Side-chain changes in a nanobody designed against Mesomycoplasma single-stranded DNA-binding protein

The target, single-stranded DNA-binding protein from Mesomycoplasma (possibly one domain of it): MLNKTFVIGEIVSNITTGQTGPSNLTFARFKIEVKNKNNQKPTNFFVIGFGSKTKIANEVTVGDLVFIQGQVGLSSFQNEKQERIFYQEIKIEDYQIISKKPAKIEHPSQLKTHIEIDKQQQNKIFHEIFPDFE

The starting nanobody: EVQLVESGGGLVQPGGSLRLSCAASGFTISSYSMSWVRQAPGKGLEWIGRISTGGSTNYNPSLESLVTISRDNSKNTLYLQMNSLRAEDTATYYCARDTHDEDFPPPFYDYWGQGTTVTVSS

In silico complex, binder last:
Amino acid sequence: MLNKTFVIGEIVSNITTGQTGPSNLTFARFKIEVKNKNNQKPTNFFVIGFGSKTKIANEVTVGDLVFIQGQVGLSSFQNEKQERIFYQEIKIEDYQIISKKPAKIEHPSQLKTHIEIDKQQQNKIFHEIFPDFE
Amino acid sequence: EVQLVESGGGLVQPGGSLRLSCAASGFTISSYSMSWVRQAPGKGLEWIGRISTGGSTNYNPSLESLVTISRDNSKNTLYLQMNSLRAEDTATYYCARDTHDEDFPPPFYDYWGQGTTVTVSS
């Protein structure tokens, strides 16, 4: 059986770090946004990394473009009304920082160059994953 | 550095009462939501309740009649009052700093205390 997910998206939340309980298993959690070509509304994914994957919290900030490889899991919790809330999140197995958002863009050509570099890096990753595609 | 230290646990007879304390350092306790969570031997974590930054409380409905959460901002300390204790209330009790965010479905705790053990036994 196979559960594998590949997403490239922009970080749109602060990166929250914490512990799953008193036992010291650490996590880093954030939300990424993926723009869809056939749908003007973007898709958001919750992403969580455990243990060594929490290093991503020291490497990225809001606006950075990241490539996430992992597994989609379905989790639930009981809210304060005792209603069971279900949600999906991607458990990080590997990641790559595609680009860092510049702190300030003072000229339109800088934005166009940044977008072109992001597109080239995304195409490179696609062919690394699917080398037989022409 | 953020630290949370629970105290006040011990042996208590059934029907008894106990007040647990959680001394916070490295942050102002009223600036965060705070939760009490317990773990009975061999079982998972059970959320007891929360006190918000504004002081309103919210409890696990199964425990609501037995527990009261309060805080003393001048002592930077969180309290859990427990009444009418039963053998099933035997557990390790933790306080945790609650970082709940509407944008993330589950509550998150970024810091936990070491826990204090309550044993209810005749």
């Amino acid at each position: 059986m196979l559960n594998k997910t590949f997403v490239i998206g922009e970080i749109v939340s602060n990166i929250t770090t914490g512990q799953t309980g008193p036992s010291n298993l650490t996590f880093a959690r954030f939300k990424i946004e993926v723009k869809n070509k056939n749908n003007q509304k973007p898709t958001n994914f919750f992403v969580i990394g455990f243990g060594s994957k929490t290093k991503i919290a020291n490497e990225v900030t809001v606006g950075d473009l990241v490539f996430i490889q992992g597994q989609v899991g379905l989790s639930s919790f009981q809210n304060e009304k005792q209603e069971r809330i279900f949600y999906q999140e991607i458990k990080i197995e590997d990641y790559q920082i595609i680009s860092k958002k510049p702190a300030k863009i003072e000229h339109p050509s800088q934005l166009k160059t940044h977008i072109e570099i992001d597109k080239q890096q995304q195409n490179k990753i696609f062919h690394e994953i699917f080398p037989d595609f022409e | 550095e953020v630290q949370l230290v629970e105290s006040g646990g011990g042996l208590v007879q059934p029907g008894g009462s106990l007040r647990l304390s959680c001394a916070a350092s490295g942050f102002t306790i009223s600036s965060y939501s705070m939760s009490w969570v317990r773990q009975a031997p061999g079982k998972g974590l059970e959320w007891i309740g929360r006190i918000s930054t504004g002081g309103s409380t919210n409890y696990n409905p199964s425990l609501e009649s037995l527990v009261t959460i309060s805080r003393d901002n001048s002592k930077n300390t969180l309290y859990l009052q427990m009444n009418s204790l039963r053998a099933e209330d035997t557990a390790t009790y933790y306080c945790a700093r609650d970082t709940h965010d509407e944008d993330f479905p589950p509550p998150f705790y970024d810091y936990w205390g070491q826990g204090t053990t309550v044993t209810v036994s005749s």

The site was a stretch of target strands bearing F27, R29, F30, F46, F77, Y87 and E89, with adjoining loops. The nanobody's CDR3 lay across the strands, while its CDR2 and framework reached target P22, E80 and Q82. Residues are numbered sequentially along each chain, not by an antibody scheme, and every mutation was in the nanobody. All structures and effects on binding described here were computed, not measured. Each variant was compared with the reference, the best design up to that point.

The first variant combined F104->Y and F108->N. F104 had rested against target S13, R29, F30 and F46, and F108 against target F27 and R29. Predicted binding was greatly improved, and this became the reference. Y104 kept most of the ring's packing and hydrogen-bonded to target E89 and the V47 backbone, while N108 bonded to target R29 and the T17 backbone. The backbone of nanobody P106 and P107 also engaged target R29. The added polar contacts probably helped, though neither mutation can be credited alone.

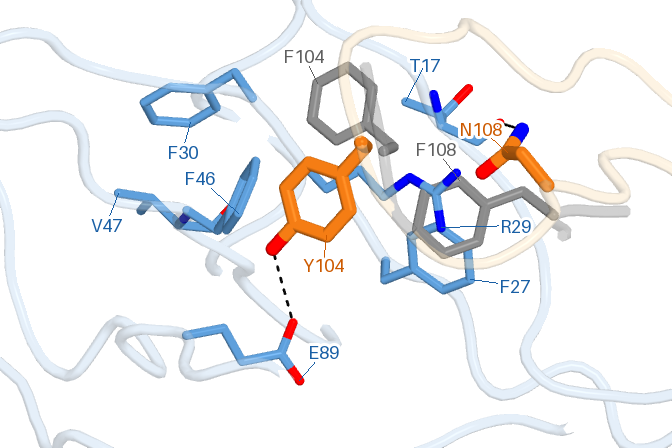
F104->Y and F108->N near target T17, R29, V47 and E89, with old side chains gray, new ones orange and target residues blue. Each close-up shows one of several predicted models, with close polar atoms joined by dashes; some don't hold up in repeat predictions, and the text doesn't count them.

Next, Y104->F and N108->W replaced the side chains that bonded to target E89, V47, T17 and R29. The variant came out behind in the prediction. F104 still packed but had no hydroxyl to bond with, and W108 lay against target F77, away from F27 and R29. Either loss could explain the result.

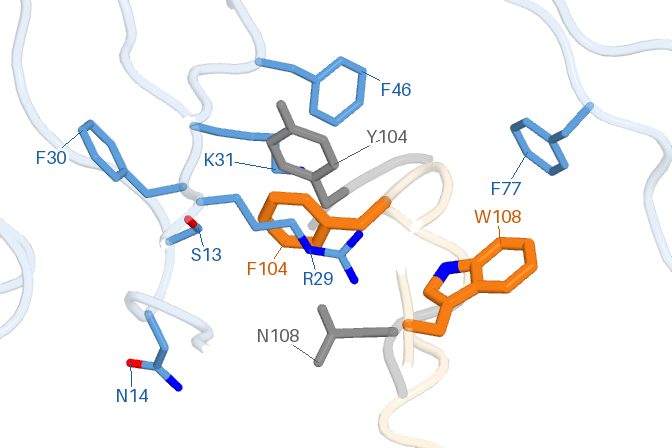
Y104->F and N108->W with target R29, F30, F46 and F77.

N58->I was paired with P105->S. In CDR2, N58 had hydrogen-bonded to target E80, and in CDR3, P105 had nestled among target F46, F77 and Y87. Predicted affinity was far lower, and the complex could not be modelled reliably. A small polar serine may be a poor substitute for a proline ring among aromatics, but the effect of I58 was not separated.

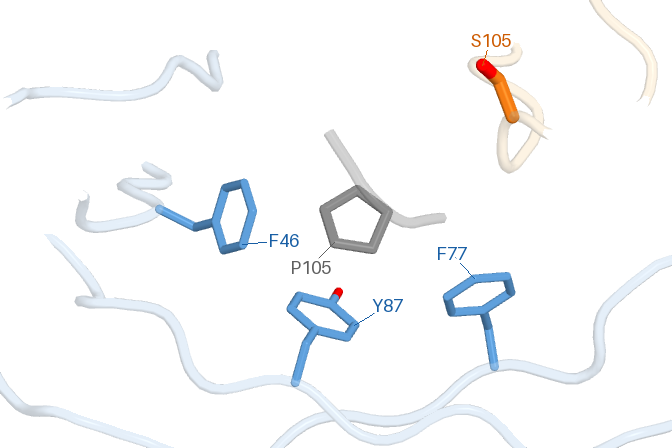
P105->S overlaid on the reference pose, beside target F46, F77 and Y87.

Another variant changed the same proline, P105->A, together with D101->P, where the aspartate had only grazed target N14 and T16. The pair was expected to hurt badly, and no dependable binding geometry emerged. Both variants lacking P105 thus suggested that its ring mattered, although a new proline at 101 could itself have distorted the loop.

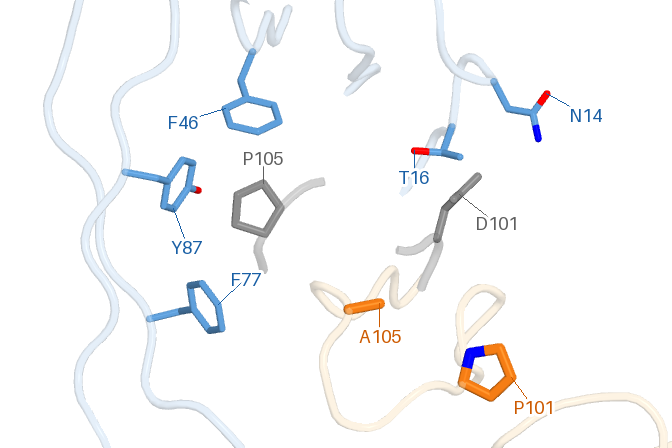
P105->A and D101->P overlaid on the reference pose, with target N14, T16, F46, F77 and Y87.

Y104->W, made alone, enlarged the ring that sat against target R29, F30 and F46 and bonded to V47 and E89. Predicted binding was sharply reduced. Tryptophan kept much of the packing and touched target K31, but lost the hydrogen bonds. Aromatic bulk apparently could not replace a well-placed hydroxyl.

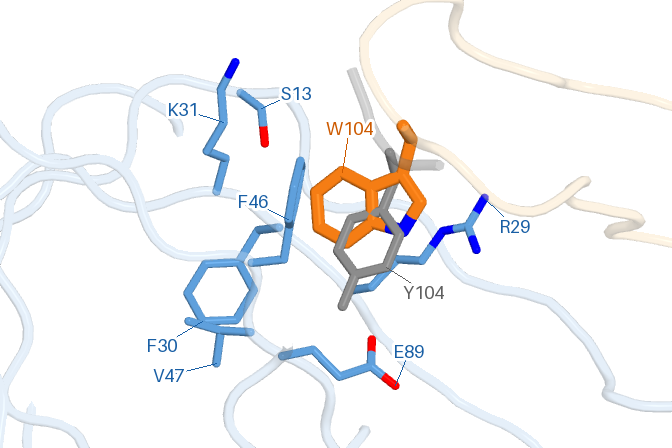
Y104->W among target R29, F30, K31, F46, V47 and E89.

Y104->W was then combined with N58->K, at the asparagine that bonded to target E80. This variant fell far behind in the prediction. K58 formed a salt bridge with target E80, but W104 again lacked tyrosine's hydrogen bonds, and nanobody P107 and N108 lost bonds to target R29 and T17, respectively. The new charge pair evidently could not offset the tryptophan.

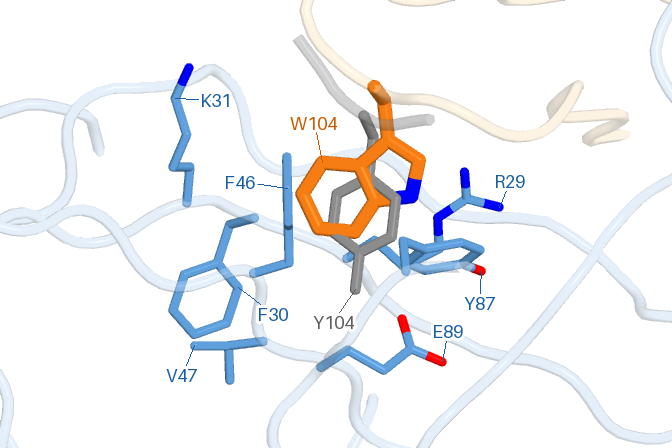
Y104->W with target R29, F30, F46, Y87 and E89.

D103->N and Y104->H altered the aspartate lying against target S13 and the tyrosine reaching target V47 and E89. Together they were expected to reduce affinity greatly. N103 kept its contact, while H104 bonded to the backbone of target F30 and no longer met F46, V47 or E89. Histidine was probably too short to span the site, and removing the charge at 103 may have contributed.

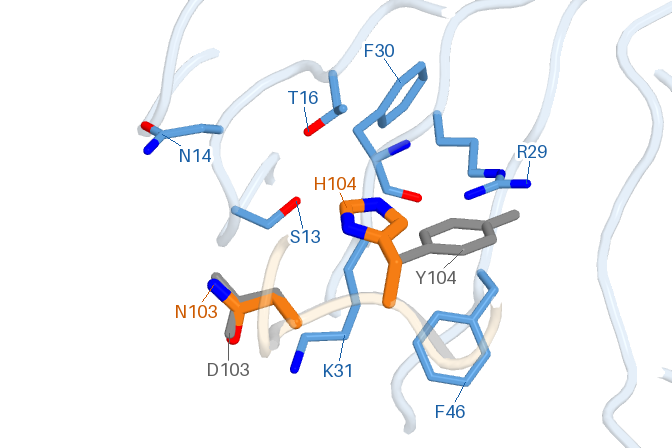
Y104->H and D103->N beside target S13, R29, F30 and F46.

Y104->D replaced the same ring with an acid, while D110->Y changed a CDR3 residue at the fringe of target T17, G18 and Q19. Predicted affinity was much lower, with no trustworthy placement of the nanobody. An aspartate at 104 would give up aromatic packing and might be repelled by target E89, though Y110 could also have interfered.

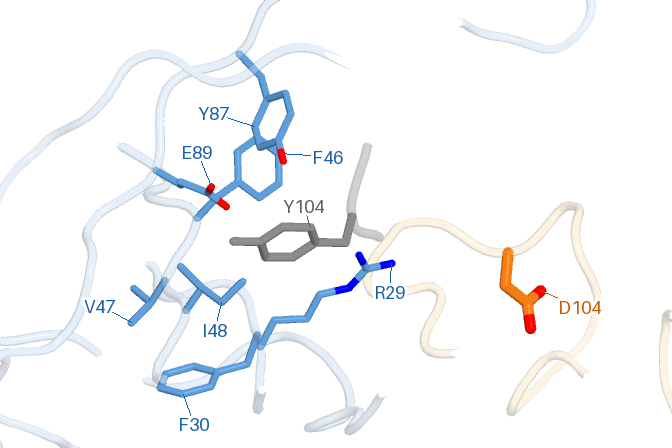
Y104->D overlaid on the reference pose, near target R29, F30, F46 and E89.

D101->N and Y104->G neutralized the residue skirting target N14 and T16 and removed the side chain that lay on target R29, F30 and F46. Predicted binding was greatly reduced, and the arrangement of the complex was left uncertain. Glycine offers nothing to pack and loosens a loop, which makes it the likelier cause, although it was not tested alone.

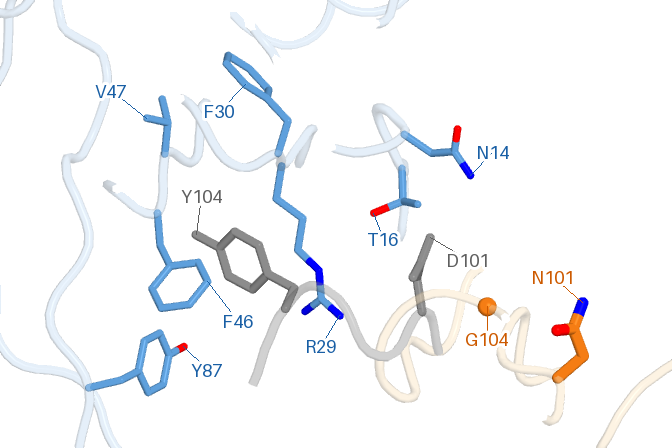
Y104->G and D101->N overlaid on the reference pose, with target N14, T16, R29, F30 and F46.

P106->A and N108->A came next. P106 had touched target F77 and Y87 and bonded through its backbone to target R29, while N108 had contacted target T17, F27 and R29. The variant came out ahead in the prediction and became the reference, with Y104 retained. A106 preserved the proline's contacts, whereas A108 touched only target F27. Y104 gave up target V47 and gained Y87, keeping its bond to E89. These contacts do not readily explain the gain, but they suggest that the hydrogen bonds of N108 were dispensable.

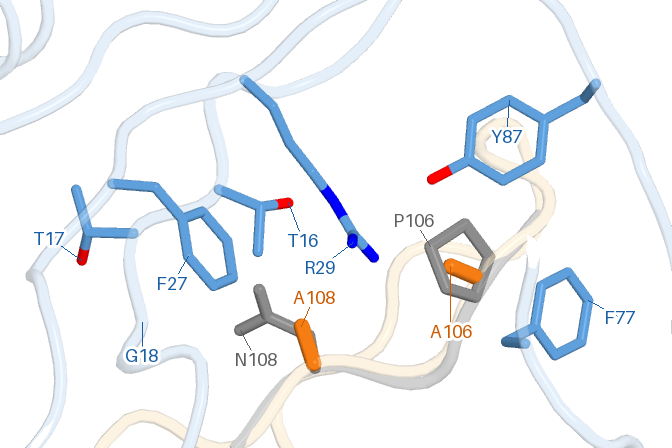
P106->A and N108->A with target T17, F27, R29, F77 and Y87.

On this background, Y104->I replaced a ring that touched target R29, F30, F46 and Y87 and bonded to E89. Predicted affinity was lower. Isoleucine reached only target R29 and F30, and nanobody A106 and P107 lost their backbone bonds to target R29. A branched aliphatic side chain seemed to lack both the reach and the polar tip suited to this position.

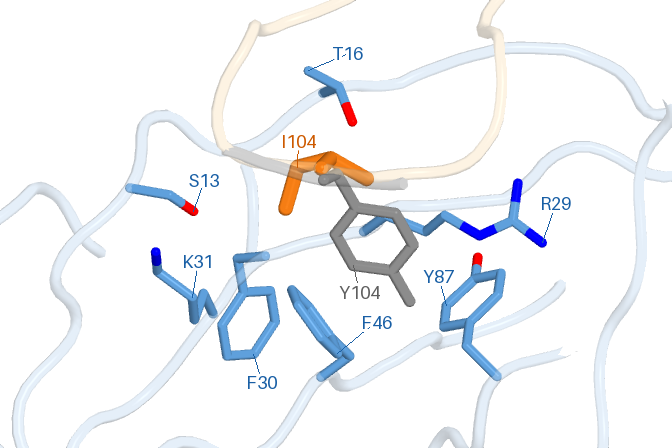
Y104->I among target R29, F30, F46 and Y87.

N58->K was then made alone, at a residue that in this reference only brushed target E80. Predicted binding was essentially unchanged, and the mutation was not kept. Lysine packed against target E80 and formed a salt bridge, whose benefit may have been cancelled by the cost of desolvating the charges and ordering a flexible side chain.

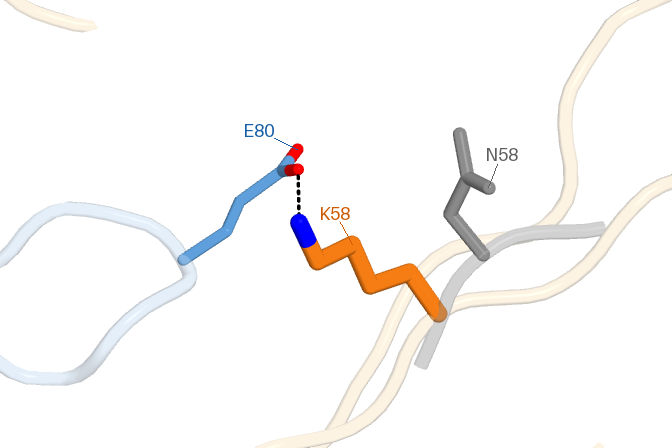
N58->K beside target E80.

D101->S was combined with A106->D. By now D101 hydrogen-bonded to the side chain and backbone of target N14, and A106 contacted target R29, F77 and Y87. The pair was expected to hurt. D106 added a salt bridge to target R29 and a hydrogen bond to Y87, but S101 lost target N14, and nanobody P107 lost its bond to target R29. Those losses, or the cost of placing a charge against aromatic rings, may have outweighed the additions.

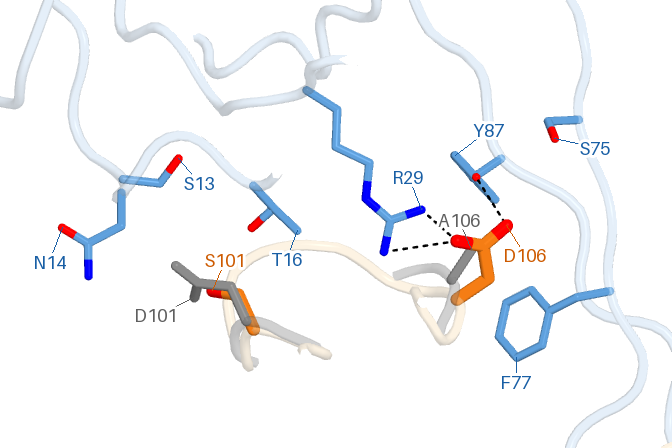
A106->D and D101->S with target N14, T16, R29, F77 and Y87.

D101->L and A108->H put larger side chains in place of the partners of target N14 and F27, respectively. Predicted affinity dropped steeply. L101 moved onto target R29 and F30, and H108 bonded to target T16 while touching F27 and R29. Meanwhile nanobody Y104 lost target F30, and A106 lost its bond to target R29. The newcomers may have crowded their neighbors out of position.

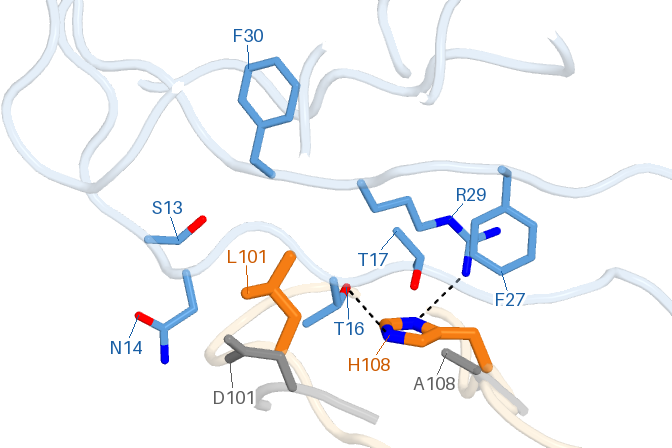
A108->H and D101->L near target N14, T16, F27, R29 and F30.

A106->V and Y109->W enlarged the alanine lying on target F77 and Y87 and a CDR3 residue whose backbone paired with that of target Q19. The variant came out behind in the prediction. Both positions kept their contacts, but nanobody Y104 parted from target Y87, and P105 from target F77. The added bulk perhaps shifted the loop.

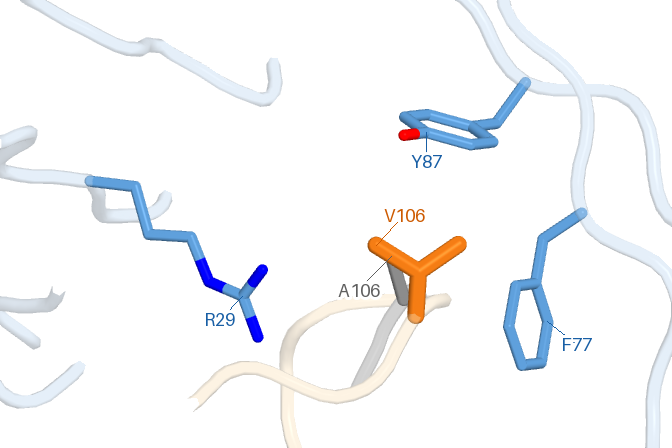
A106->V with target R29, F77 and Y87.

T99->V exchanged a hydroxyl for a methyl group at a CDR3 position in marginal contact with target T16 and T17. The mutation was expected to enhance affinity and was carried into the reference. Valine touched those residues just as lightly, so its contacts do not explain the gain. It may have favored the loop's bound shape.

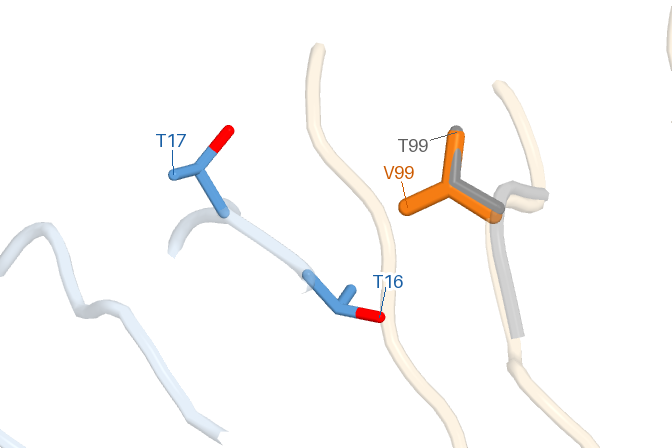
T99->V near target T16 and T17.

N58->K was tried on the V99 reference, in which N58 hydrogen-bonded to target E80. Predicted affinity stayed about the same, and asparagine was retained. Lysine again made the salt bridge, apparently trading one polar contact for another of similar worth.

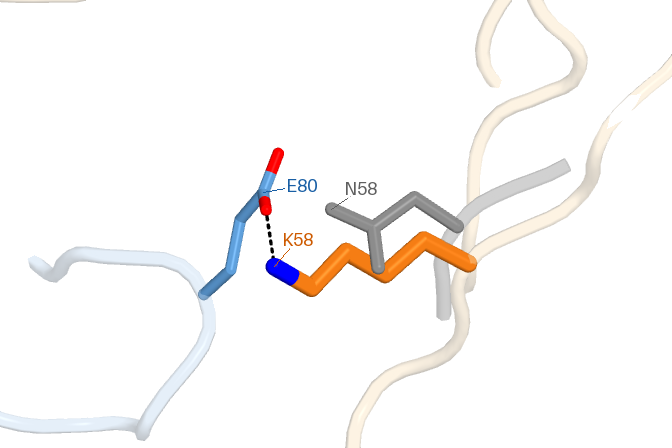
N58->K with target E80.

D103->L and D110->L replaced acidic side chains with hydrophobic ones. D103 had touched target S13 and formed a salt bridge with K31, while D110 had scarcely met target T17, G18 and Q19. Predicted binding was strongly reduced. L103 kept only target S13, L110 remained peripheral, and nanobody D101 moved from target N14 to T16 and R29. The lost salt bridge and this rearrangement are plausible causes, though D110 may also have supported the loop.

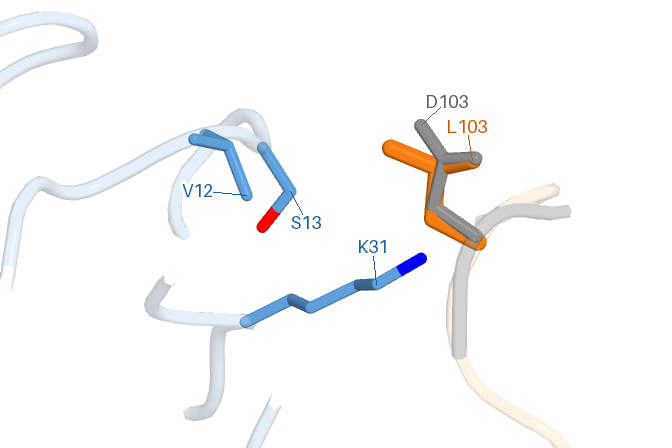
D103->L beside target V12, S13 and K31.

The best design overall carried T99->V, F104->Y, P106->A and F108->A. It came out far ahead of the starting nanobody in the prediction, and its interface was modelled with confidence.

Its sequence: EVQLVESGGGLVQPGGSLRLSCAASGFTISSYSMSWVRQAPGKGLEWIGRISTGGSTNYNPSLESLVTISRDNSKNTLYLQMNSLRAEDTATYYCARDVHDEDYPAPAYDYWGQGTTVTVSS

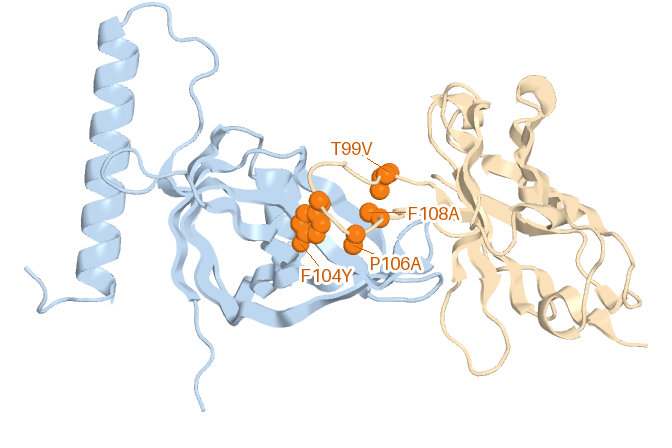
The final complex, with the target pale blue, the nanobody pale orange and side chains that differ from the start shown as orange spheres.

Against this target, the predictions favored an interface carried by CDR3. Position 104 was best served by tyrosine, with its ring on target R29, F30, F46 and Y87 and its hydroxyl at E89; every variant that replaced it fell behind. Beside it, the favored design kept P105 among target F46, F77 and Y87, had small alanines at 106 and 108, and offered the backbone of 106 and 107 to target R29. It also kept aspartates at 101 and 103 for target N14 and K31. These neighboring preferences rested on paired mutations, whereas the advantage of valine over threonine at 99 was isolated. At the edge, target E80 accepted asparagine or lysine at nanobody position 58 about equally. The predictions argued against variants that added bulk at 106 or 108 or made the loop's acids hydrophobic, and against treating a new salt bridge as an improvement in itself.